# Side-chain replacements in a nanobody against an HTH DtxR-type domain protein

Target, an HTH DtxR-type domain-containing protein: MADAQKPLTPSAIKYLLTLLELCQKDAGARCMDIAEQLRVTKPSVHSMIENLCAAGLAEKKKYGTVFLTPEGRMQAERYAVCCSLLRGRMQQTLGLNEEDARSAACAVLAQLPDAVPQMMERLSRGY

Starting binder, a nanobody (VHH): EVQLVESGGGVVQPGGSLRLSCVASRITSTYNYMAWYRQTPGNQRDWLATISDYGTAFYADSVKGRFTVSRDNAKNTVYLQMNSLRPEDTALYYCRDLDRDYWGQGTLVTVSS

This is the structural model for those sequences.
């Protein structure tokens, strides 16, 4: 579980979601691929990965690959579920296509990390 | 096109157990998040549990400790094990594909003596 005393930053959430996508089926993620997908510099990626490792959410392997720890995957999946639910609401309410709704939902979730538990509960309710 | 079919509902005594199944007609996306909900007449559907394709599970407080969600990806099936059932668990139970927002038709669970 994430430490209740240190909520994740918007940037950390974006990295967790990116790692979840890149680490499909237990494949690790290279810092180069993370940098390309998030359109940030490799030094920025290295800095954030060090922070996630210190928080117990990621680990680095030889050959420069990054894996989510079990706790990191649990946190990333929590945000991903919230993002999926919010995307659905945006498609229904705003008429956005799936790609735009997904992008918008992830942006909202990343900017409001402290609201995620409340949003998760409300978005998970039946309609 | 994906169709979700719930089964395993029925009549059970208070304190009893049931296992619900949800079978998908074909393989869903790589980010396959499946969820269980229930609905009583006149109320909104209540979320109960969510499970990822890697088996990470999340539960509503109302069922935590009594219900367990699990999955068998080889059979495209998600399960809801319900223990220590109470009359208030009587409801129509639905599974939902969160990635594509598909719902099943529901399976009825009745808990009564």
């Amino acid at each position: 579980m994430a430490d209740a005393q240190k909520p994740l930053t918007p940037s950390a959430i974006k990295y967790l979601l990116t790692l979840l996508e890149l680490c499909q089926k237990d494949a690790g993620a290279r810092c180069m691929d993370i940098a390309e997908q998030l359109r940030v510099t490799k030094p920025s990626v290295h800095s954030m990965i060090e922070n996630l490792c210190a928080a117990g959410l990621a680990e680095k392997k030889k050959y420069g690959t990054v894996f989510l720890t079990p706790e990191g995957r649990m946190q990333a999946e929590r945000y991903a579920v919230c993002c999926s639910l919010l995307r659905g609401r945006m498609q229904q309410t705003l008429g956005l296509n799936e790609e735009d709704a997904r992008s918008a939902a992830c942006a909202v979730l990343a900017q409001l990390p402290d609201a995620v538990p409340q949003m998760m509960e409300r978005l998970s309710r039946g309609y | 096109e994906v169709q979700l079919v719930e089964s395993g509902g029925g009549v059970v005594q208070p304190g009893g157990s049931l296992r619900l199944s949800c079978v998908a007609s074909r393989i869903t996306s790589t980010y396959n998040y499946m969820a269980w909900y229930r609905q009583t007449p006149g109320n909104q559907r209540d979320w109960l549990a969510t499970i990822s394709d890697y088996g990470t599970a999340f539960y509503a407080d109302s069922v935590k400790g009594r219900f367990t969600v699990s999955r068998d990806n080889a059979k495209n099936t998600v399960y809801l094990q319900m223990n220590s059932l109470r009359p208030e668990d009587t409801a129509l139970y639905y599974c939902r594909d969160l990635d594509r927002d598909y719902w099943g038709q529901g399976t009825l669970v009745t808990v009564s003596s």

The site is largely helical. The starting binder's CDR1 lies near target Leu20 and Gln24, CDR2 near Glu77 and Val81, and CDR3 near Leu85, while its framework reaches target Ser124. Numbering is sequential along each chain and follows no antibody scheme. All structures and outcomes are computed, and none has been tested experimentally. Each trial alters the binder and is compared with the parent, the best design up to that point.

## 1. Arg96His

There is reason to expect that Arg96His makes binding neither stronger nor weaker. In CDR3, Arg96 only grazes target Leu85, and the shorter histidine keeps no consistent contact, so little appears to be at stake. Elsewhere, binder Phe58 gains contact with target Val81 and binder Trp47 a backbone hydrogen bond to Ser124, but binder Asp61 nears the like-charged target Glu121. The parent stays.

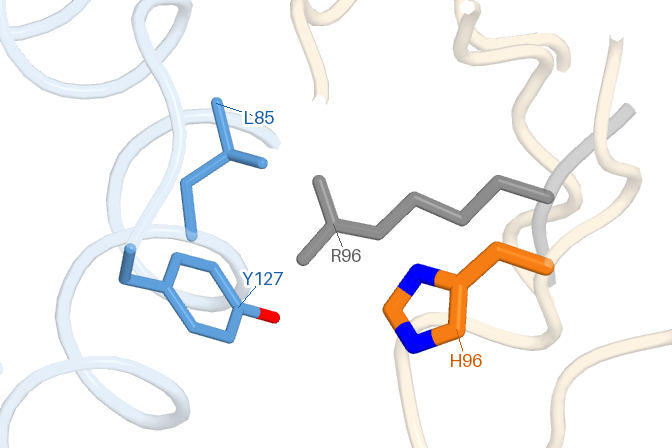
Arg96His near target Leu85 and Tyr127, with the old side chain gray, the new one orange and target residues blue. Here and below, any dashes link polar atoms that lie close in one sampled model; the text goes by what most predictions agree on, which may be fewer bonds.

## 2. Tyr54Trp + Arg100Asp

The binder is changed by Tyr54Trp + Arg100Asp, and the predicted result is impaired binding. In the parent, CDR2 Tyr54 hydrogen-bonds to the backbone of target Lys25, and CDR3 Arg100 brushes target Arg87. The variant cannot be placed reliably. Losing the tyrosine hydroxyl may matter, but its effect cannot be separated from the charge reversal. Neither replacement is kept.

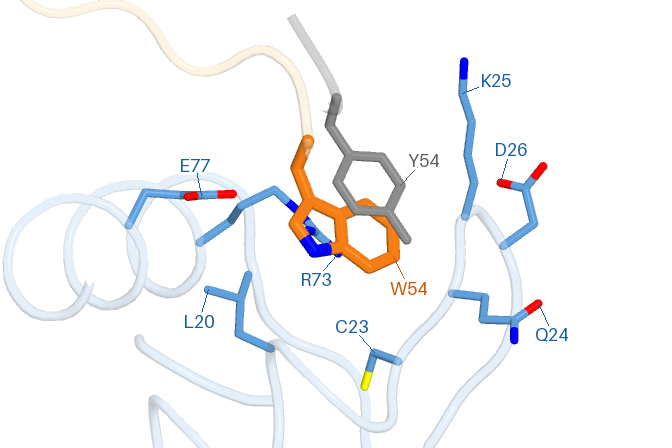
Tyr54Trp among target residues including Gln24, Lys25 and Glu77.

## 3. Ser52Gly + Asp53Tyr

Ser52Gly + Asp53Tyr leaves the nanobody a far stronger binder in the prediction. Glycine gives up the serine's hydrogen bond to target Glu77, but the pose shifts, and the backbones of binder Tyr53 and Tyr54 now bond to that glutamate. Binder Thr50 moves from target Val81 to Met120, and binder Trp47 gains contact with Glu121.

Glycine plausibly lets CDR2 settle around the carboxylate, while removing Asp53, which had no stable contact, may relieve charge repulsion. Neither replacement is tested alone, and both enter the new parent.

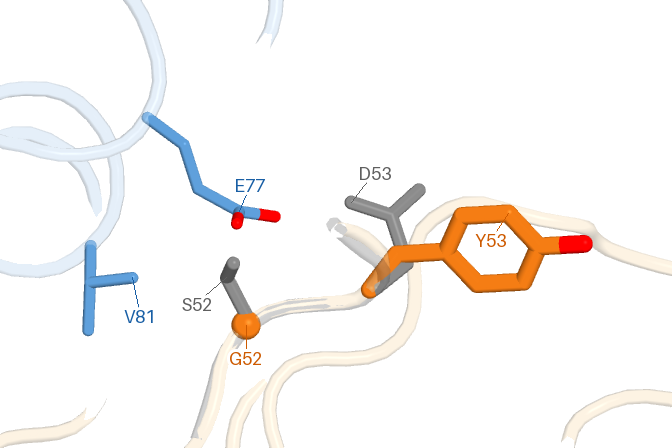
Ser52Gly + Asp53Tyr beside target Glu77 and Val81, with the old binder laid onto the new pose.

## 4. Thr50Pro + Thr56Leu

There is reason to expect that Thr50Pro + Thr56Leu makes binding much weaker. In the parent's CDR2, Thr50 rests against target Met120, while Thr56 lies against Glu77 and Arg78 and bonds to Glu77 through both backbone and side chain. No dependable pose emerges for the variant. Proline may distort the strand leading into the loop, or leucine may crowd the glutamate. Both are discarded.

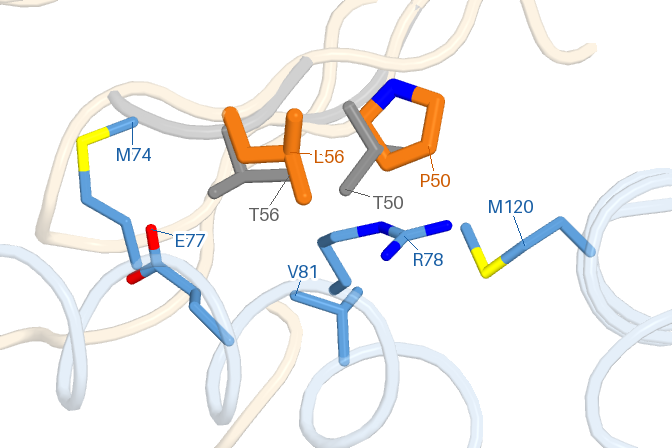
Thr50Pro + Thr56Leu laid onto the parent's pose, near target Glu77, Arg78 and Met120.

## 5. Thr50Gln + Leu98Gly

With Thr50Gln + Leu98Gly, what follows for predicted binding is severe impairment. Glutamine puts a longer polar group where Thr50 meets target Met120, and glycine removes the CDR3 side chain that touches target Leu85. Either could disrupt hydrophobic contact, but the modelled complex is too uncertain to show how. The parent is unchanged.

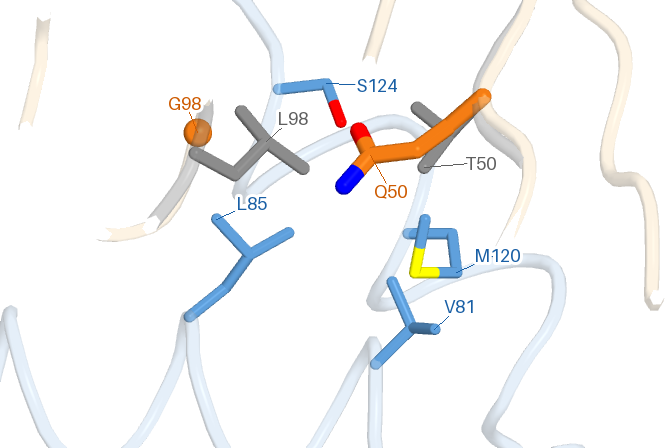
Thr50Gln + Leu98Gly laid onto the parent's pose, near target Val81, Leu85 and Met120.

## 6. Phe58Tyr

Phe58Tyr leaves the nanobody about as good a binder by prediction. CDR2 Phe58 sits against target Arg78, Val81 and Met120. Tyrosine keeps the Val81 and Met120 contacts, reaches Val116 and hydrogen-bonds to the Arg78 backbone, while binder Tyr37, Gln44 and Arg96 gain contacts at the target's C-terminus. These additions bring no clear benefit, suggesting that the shared ring does most of the work. Phe58 stays.

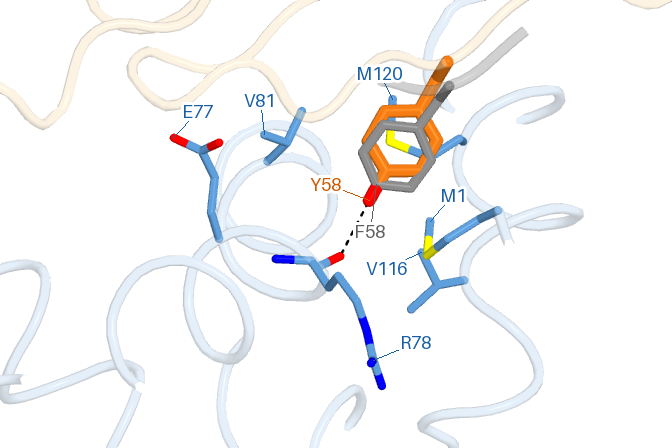
Phe58Tyr among target Arg78, Val81, Val116 and Met120.

## 7. Tyr31Ser + Thr56Leu

There is reason to expect that Tyr31Ser + Thr56Leu weakens binding greatly. Serine removes the CDR1 ring that lies against target Gln24, and leucine again displaces the threonine bonded to target Glu77. The variant has no trustworthy pose. Leu56 is shared with trial 4, which makes crowding there a reasonable suspicion, though it is never tested alone. The pair is dropped.

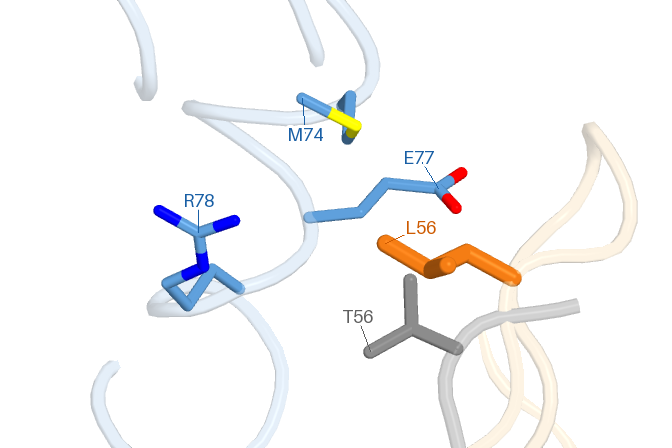
Thr56Leu beside target Met74, Glu77 and Arg78.

## 8. Tyr53Phe + Phe58Leu

The binder is changed by Tyr53Phe + Phe58Leu, and impairment is predicted. Phe53 preserves the backbone hydrogen bond to target Glu77. Leu58 still touches target Met120 but loses Arg78 and Val81. Binder Thr56 also loses Arg78, while Thr50 picks up Val81. The contacts point toward position 58, although this pair cannot establish that. The parent stays.

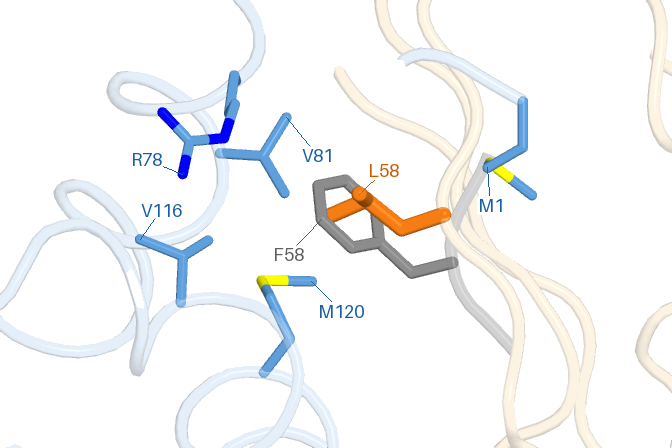
Phe58Leu near target Arg78, Val81, Val116 and Met120.

## 9. Phe58Leu

Phe58Leu alone leaves the nanobody a weaker predicted binder. Leucine again retains only target Met120, and the contact that binder Thr50 gains with Val81 does not compensate. This replacement could therefore account for trial 8. Hydrophobicity seems insufficient here, since spanning the patch apparently takes a broad aromatic ring. Phe58 is retained.

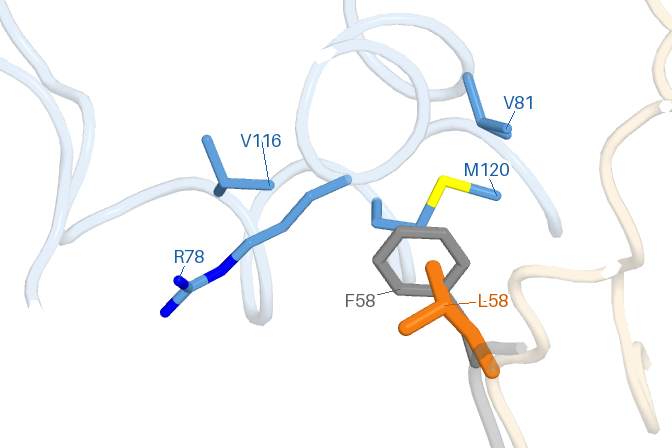
Phe58Leu on its own, with target Arg78, Val81, Val116 and Met120.

## 10. Gly52Asp + Arg96Ser

There is reason to expect that Gly52Asp + Arg96Ser makes binding far weaker. In the parent, Gly52 lightly touches target Glu77 and Val81, and Arg96 skims target Tyr127. No convincing complex is obtained for the variant. Aspartate would add bulk and negative charge beside Glu77, making it the likelier cause, but the loss of arginine may contribute. Neither is carried forward.

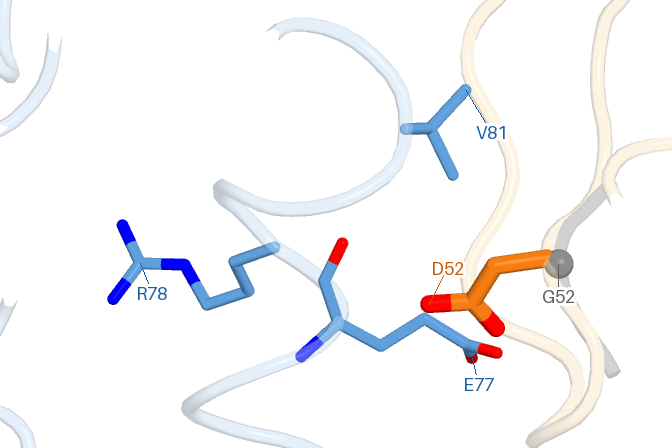
Gly52Asp laid onto the parent's pose, beside target Glu77, Arg78 and Val81.

## 11. Thr50Ile + Tyr54Gln

Under Thr50Ile + Tyr54Gln, the computed consequence is impaired binding. The pose shifts, and Ile50 contacts target Val81 in place of Met120. Tyr54 lies against target Arg73 and Glu77, whereas Gln54 only hydrogen-bonds to Arg73. The backbone bonds from binder positions 53 and 54 to Glu77 disappear. Binder Tyr33 gains a bond to that glutamate, apparently an inadequate substitute. Neither replacement can be singled out, and both are dropped.

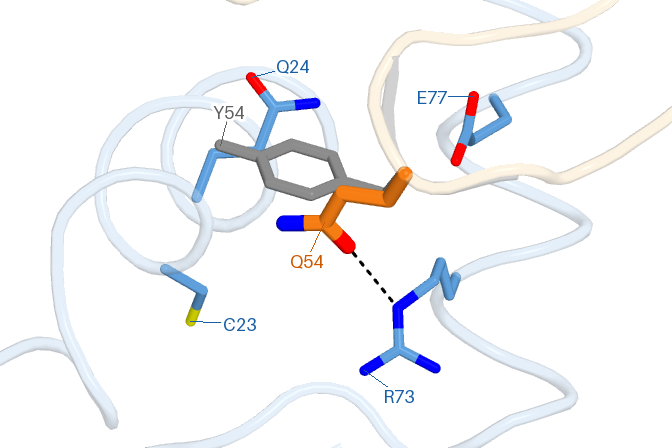
Tyr54Gln near target Arg73 and Glu77, with the old binder laid onto the new pose.

## 12. Tyr31His

Tyr31His leaves the nanobody a stronger predicted binder. In the parent's CDR1, Tyr31 simply leans against target Gln24. Histidine preserves that contact and adds hydrogen bonds to Gln24 and the backbone of target Leu20, probably because its compact ring places nitrogens within reach of these polar groups. Framework Gln44 also gains contact with target Tyr127. His31 joins the parent.

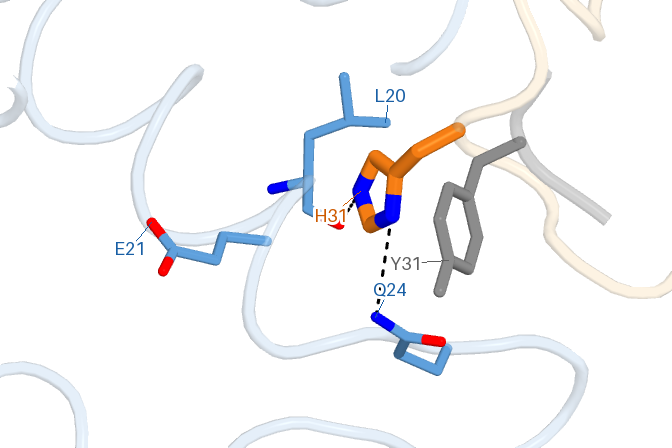
Tyr31His beside target Leu20, Glu21 and Gln24.

## 13. Tyr53Leu

There is reason to expect that Tyr53Leu makes binding weaker. Leucine keeps the backbone hydrogen bond to target Glu77, and the only contact lost lies elsewhere, between binder Gln44 and target Tyr127. The local contacts do not explain the result, though tyrosine may help support the loop's shape. Tyr53 stays.

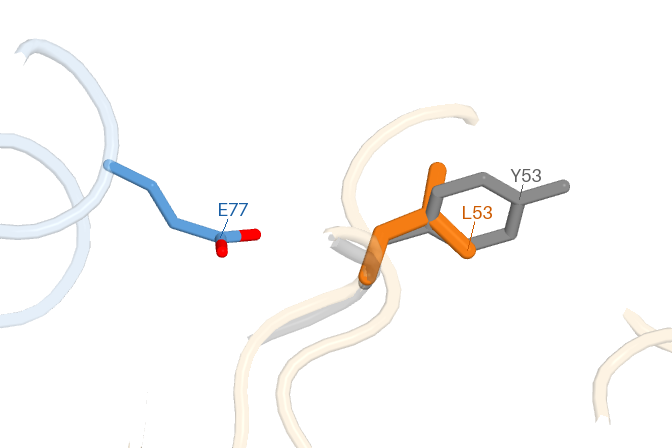
Tyr53Leu beside target Glu77.

## 14. Thr56Ala + Asp99Asn

The binder is changed by Thr56Ala + Asp99Asn, and what follows for modelled binding is enhancement. Alanine gives up the threonine's side-chain hydrogen bonds to target Glu77 and the Met74 backbone, yet keeps its own backbone bond to Glu77 and its contact with Glu77 and Arg78. In CDR3, Asp99 has no lasting contact, while Asn99 grazes target Ser84. Binder Gln44 loses contact with target Tyr127.

The contacts offer no clear reason for the gain, which could reflect a closer fit at position 56 or the charge removed at 99. Both replacements enter the parent.

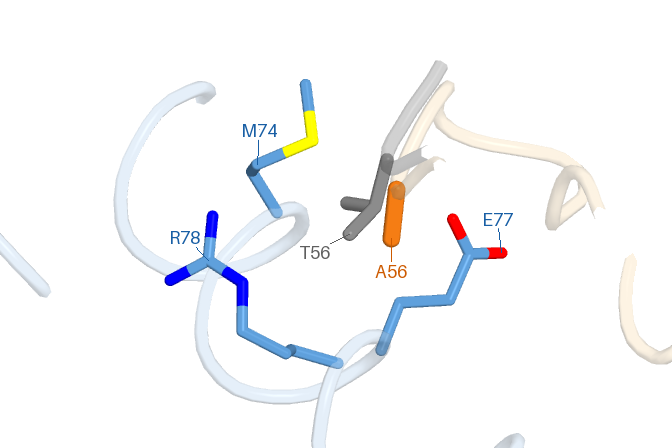
Thr56Ala beside target Met74, Glu77 and Arg78.

## 15. Tyr33Asn + Phe58Leu

Tyr33Asn + Phe58Leu leaves the nanobody a much weaker binder in the model. CDR1 Tyr33 covers target Glu77, Ala80, Val81 and Ser84, whereas asparagine reaches only Val81. Leu58 makes just marginal contact with target Arg78, Val116 and Met120. The pose shifts, and framework Tyr37 and Arg45 lose target Tyr127. The decline exceeds that for Phe58Leu alone, suggesting that Tyr33 also matters, although the parents differ. Neither replacement is kept.

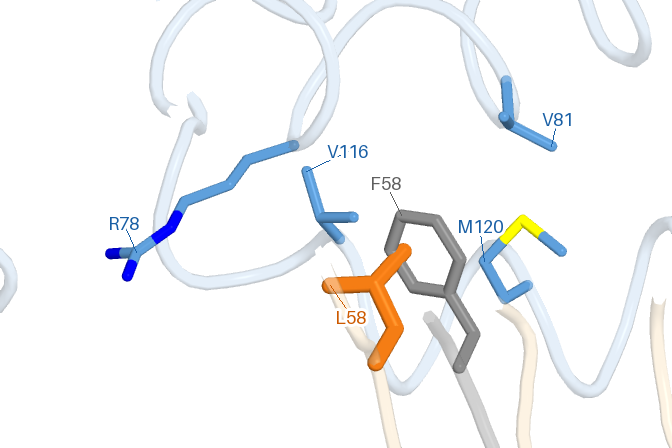
Phe58Leu in this variant, with target Arg78, Val81, Val116 and Met120.

## 16. Thr30Val + Phe58Gly

There is reason to expect that Thr30Val + Phe58Gly makes binding far weaker. Valine preserves the size of CDR1 Thr30, which touches target Lys25, but lacks its hydroxyl. Glycine removes the entire side chain facing target Arg78, Val81 and Met120. The variant's placement is unresolved. Given trial 9, loss of the ring is the more probable cause. The parent stays.

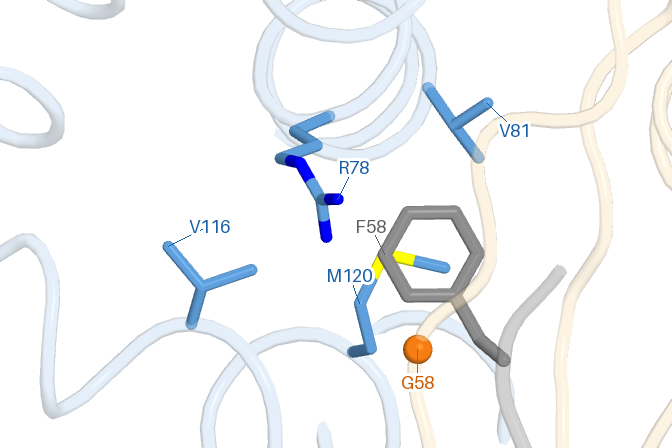
Phe58Gly near target Arg78, Val81, Val116 and Met120.

## The resulting design and what the target favors

The best design carries Tyr31His + Ser52Gly + Asp53Tyr + Thr56Ala + Asp99Asn. Its interface is modelled with confidence, and it is predicted to bind far better than the starting nanobody.

Final sequence: EVQLVESGGGVVQPGGSLRLSCVASRITSTHNYMAWYRQTPGNQRDWLATIGYYGAAFYADSVKGRFTVSRDNAKNTVYLQMNSLRPEDTALYYCRDLNRDYWGQGTLVTVSS

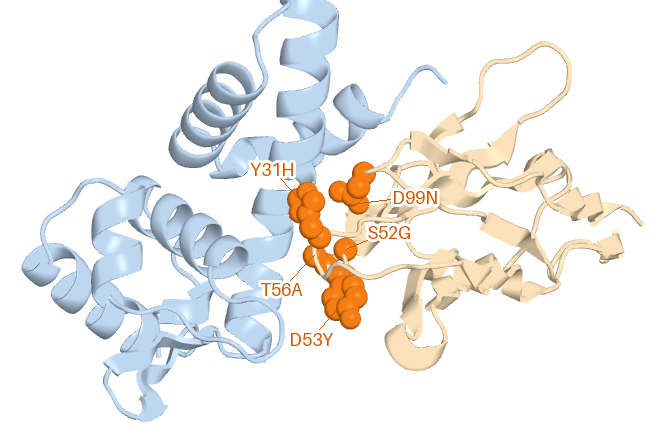
The whole final complex, with the target pale blue, the binder pale orange and side chains that differ from the start as orange spheres.

The predictions favor a CDR2 whose backbone, at positions 53 to 56, hydrogen-bonds to target Glu77. The preferred loop has glycine at 52, tyrosines at 53 and 54, and a small residue at 56. Beside it, binder position 58 needs phenylalanine or tyrosine over target Val81 and Met120, and Tyr33 covers the helix face from Glu77 to Ser84.

Around this core, binder Thr50 and Trp47 meet target Met120, Leu98 meets Leu85, and Tyr37, Arg45, Arg96 and Trp103 gather around target Tyr127. Histidine is favored over tyrosine at binder position 31, although its hydrogen bonds do not persist in the final model. Neutral Asn99 is supported only together with Ala56.

The clearest replacements to avoid are leucines at binder positions 53 and 58. On the weaker evidence of paired replacements, the predictions also disfavor acidic residues at 52 and 53, bulk at 56, proline, glutamine or isoleucine at 50, and loss of the tyrosines at 33 and 54.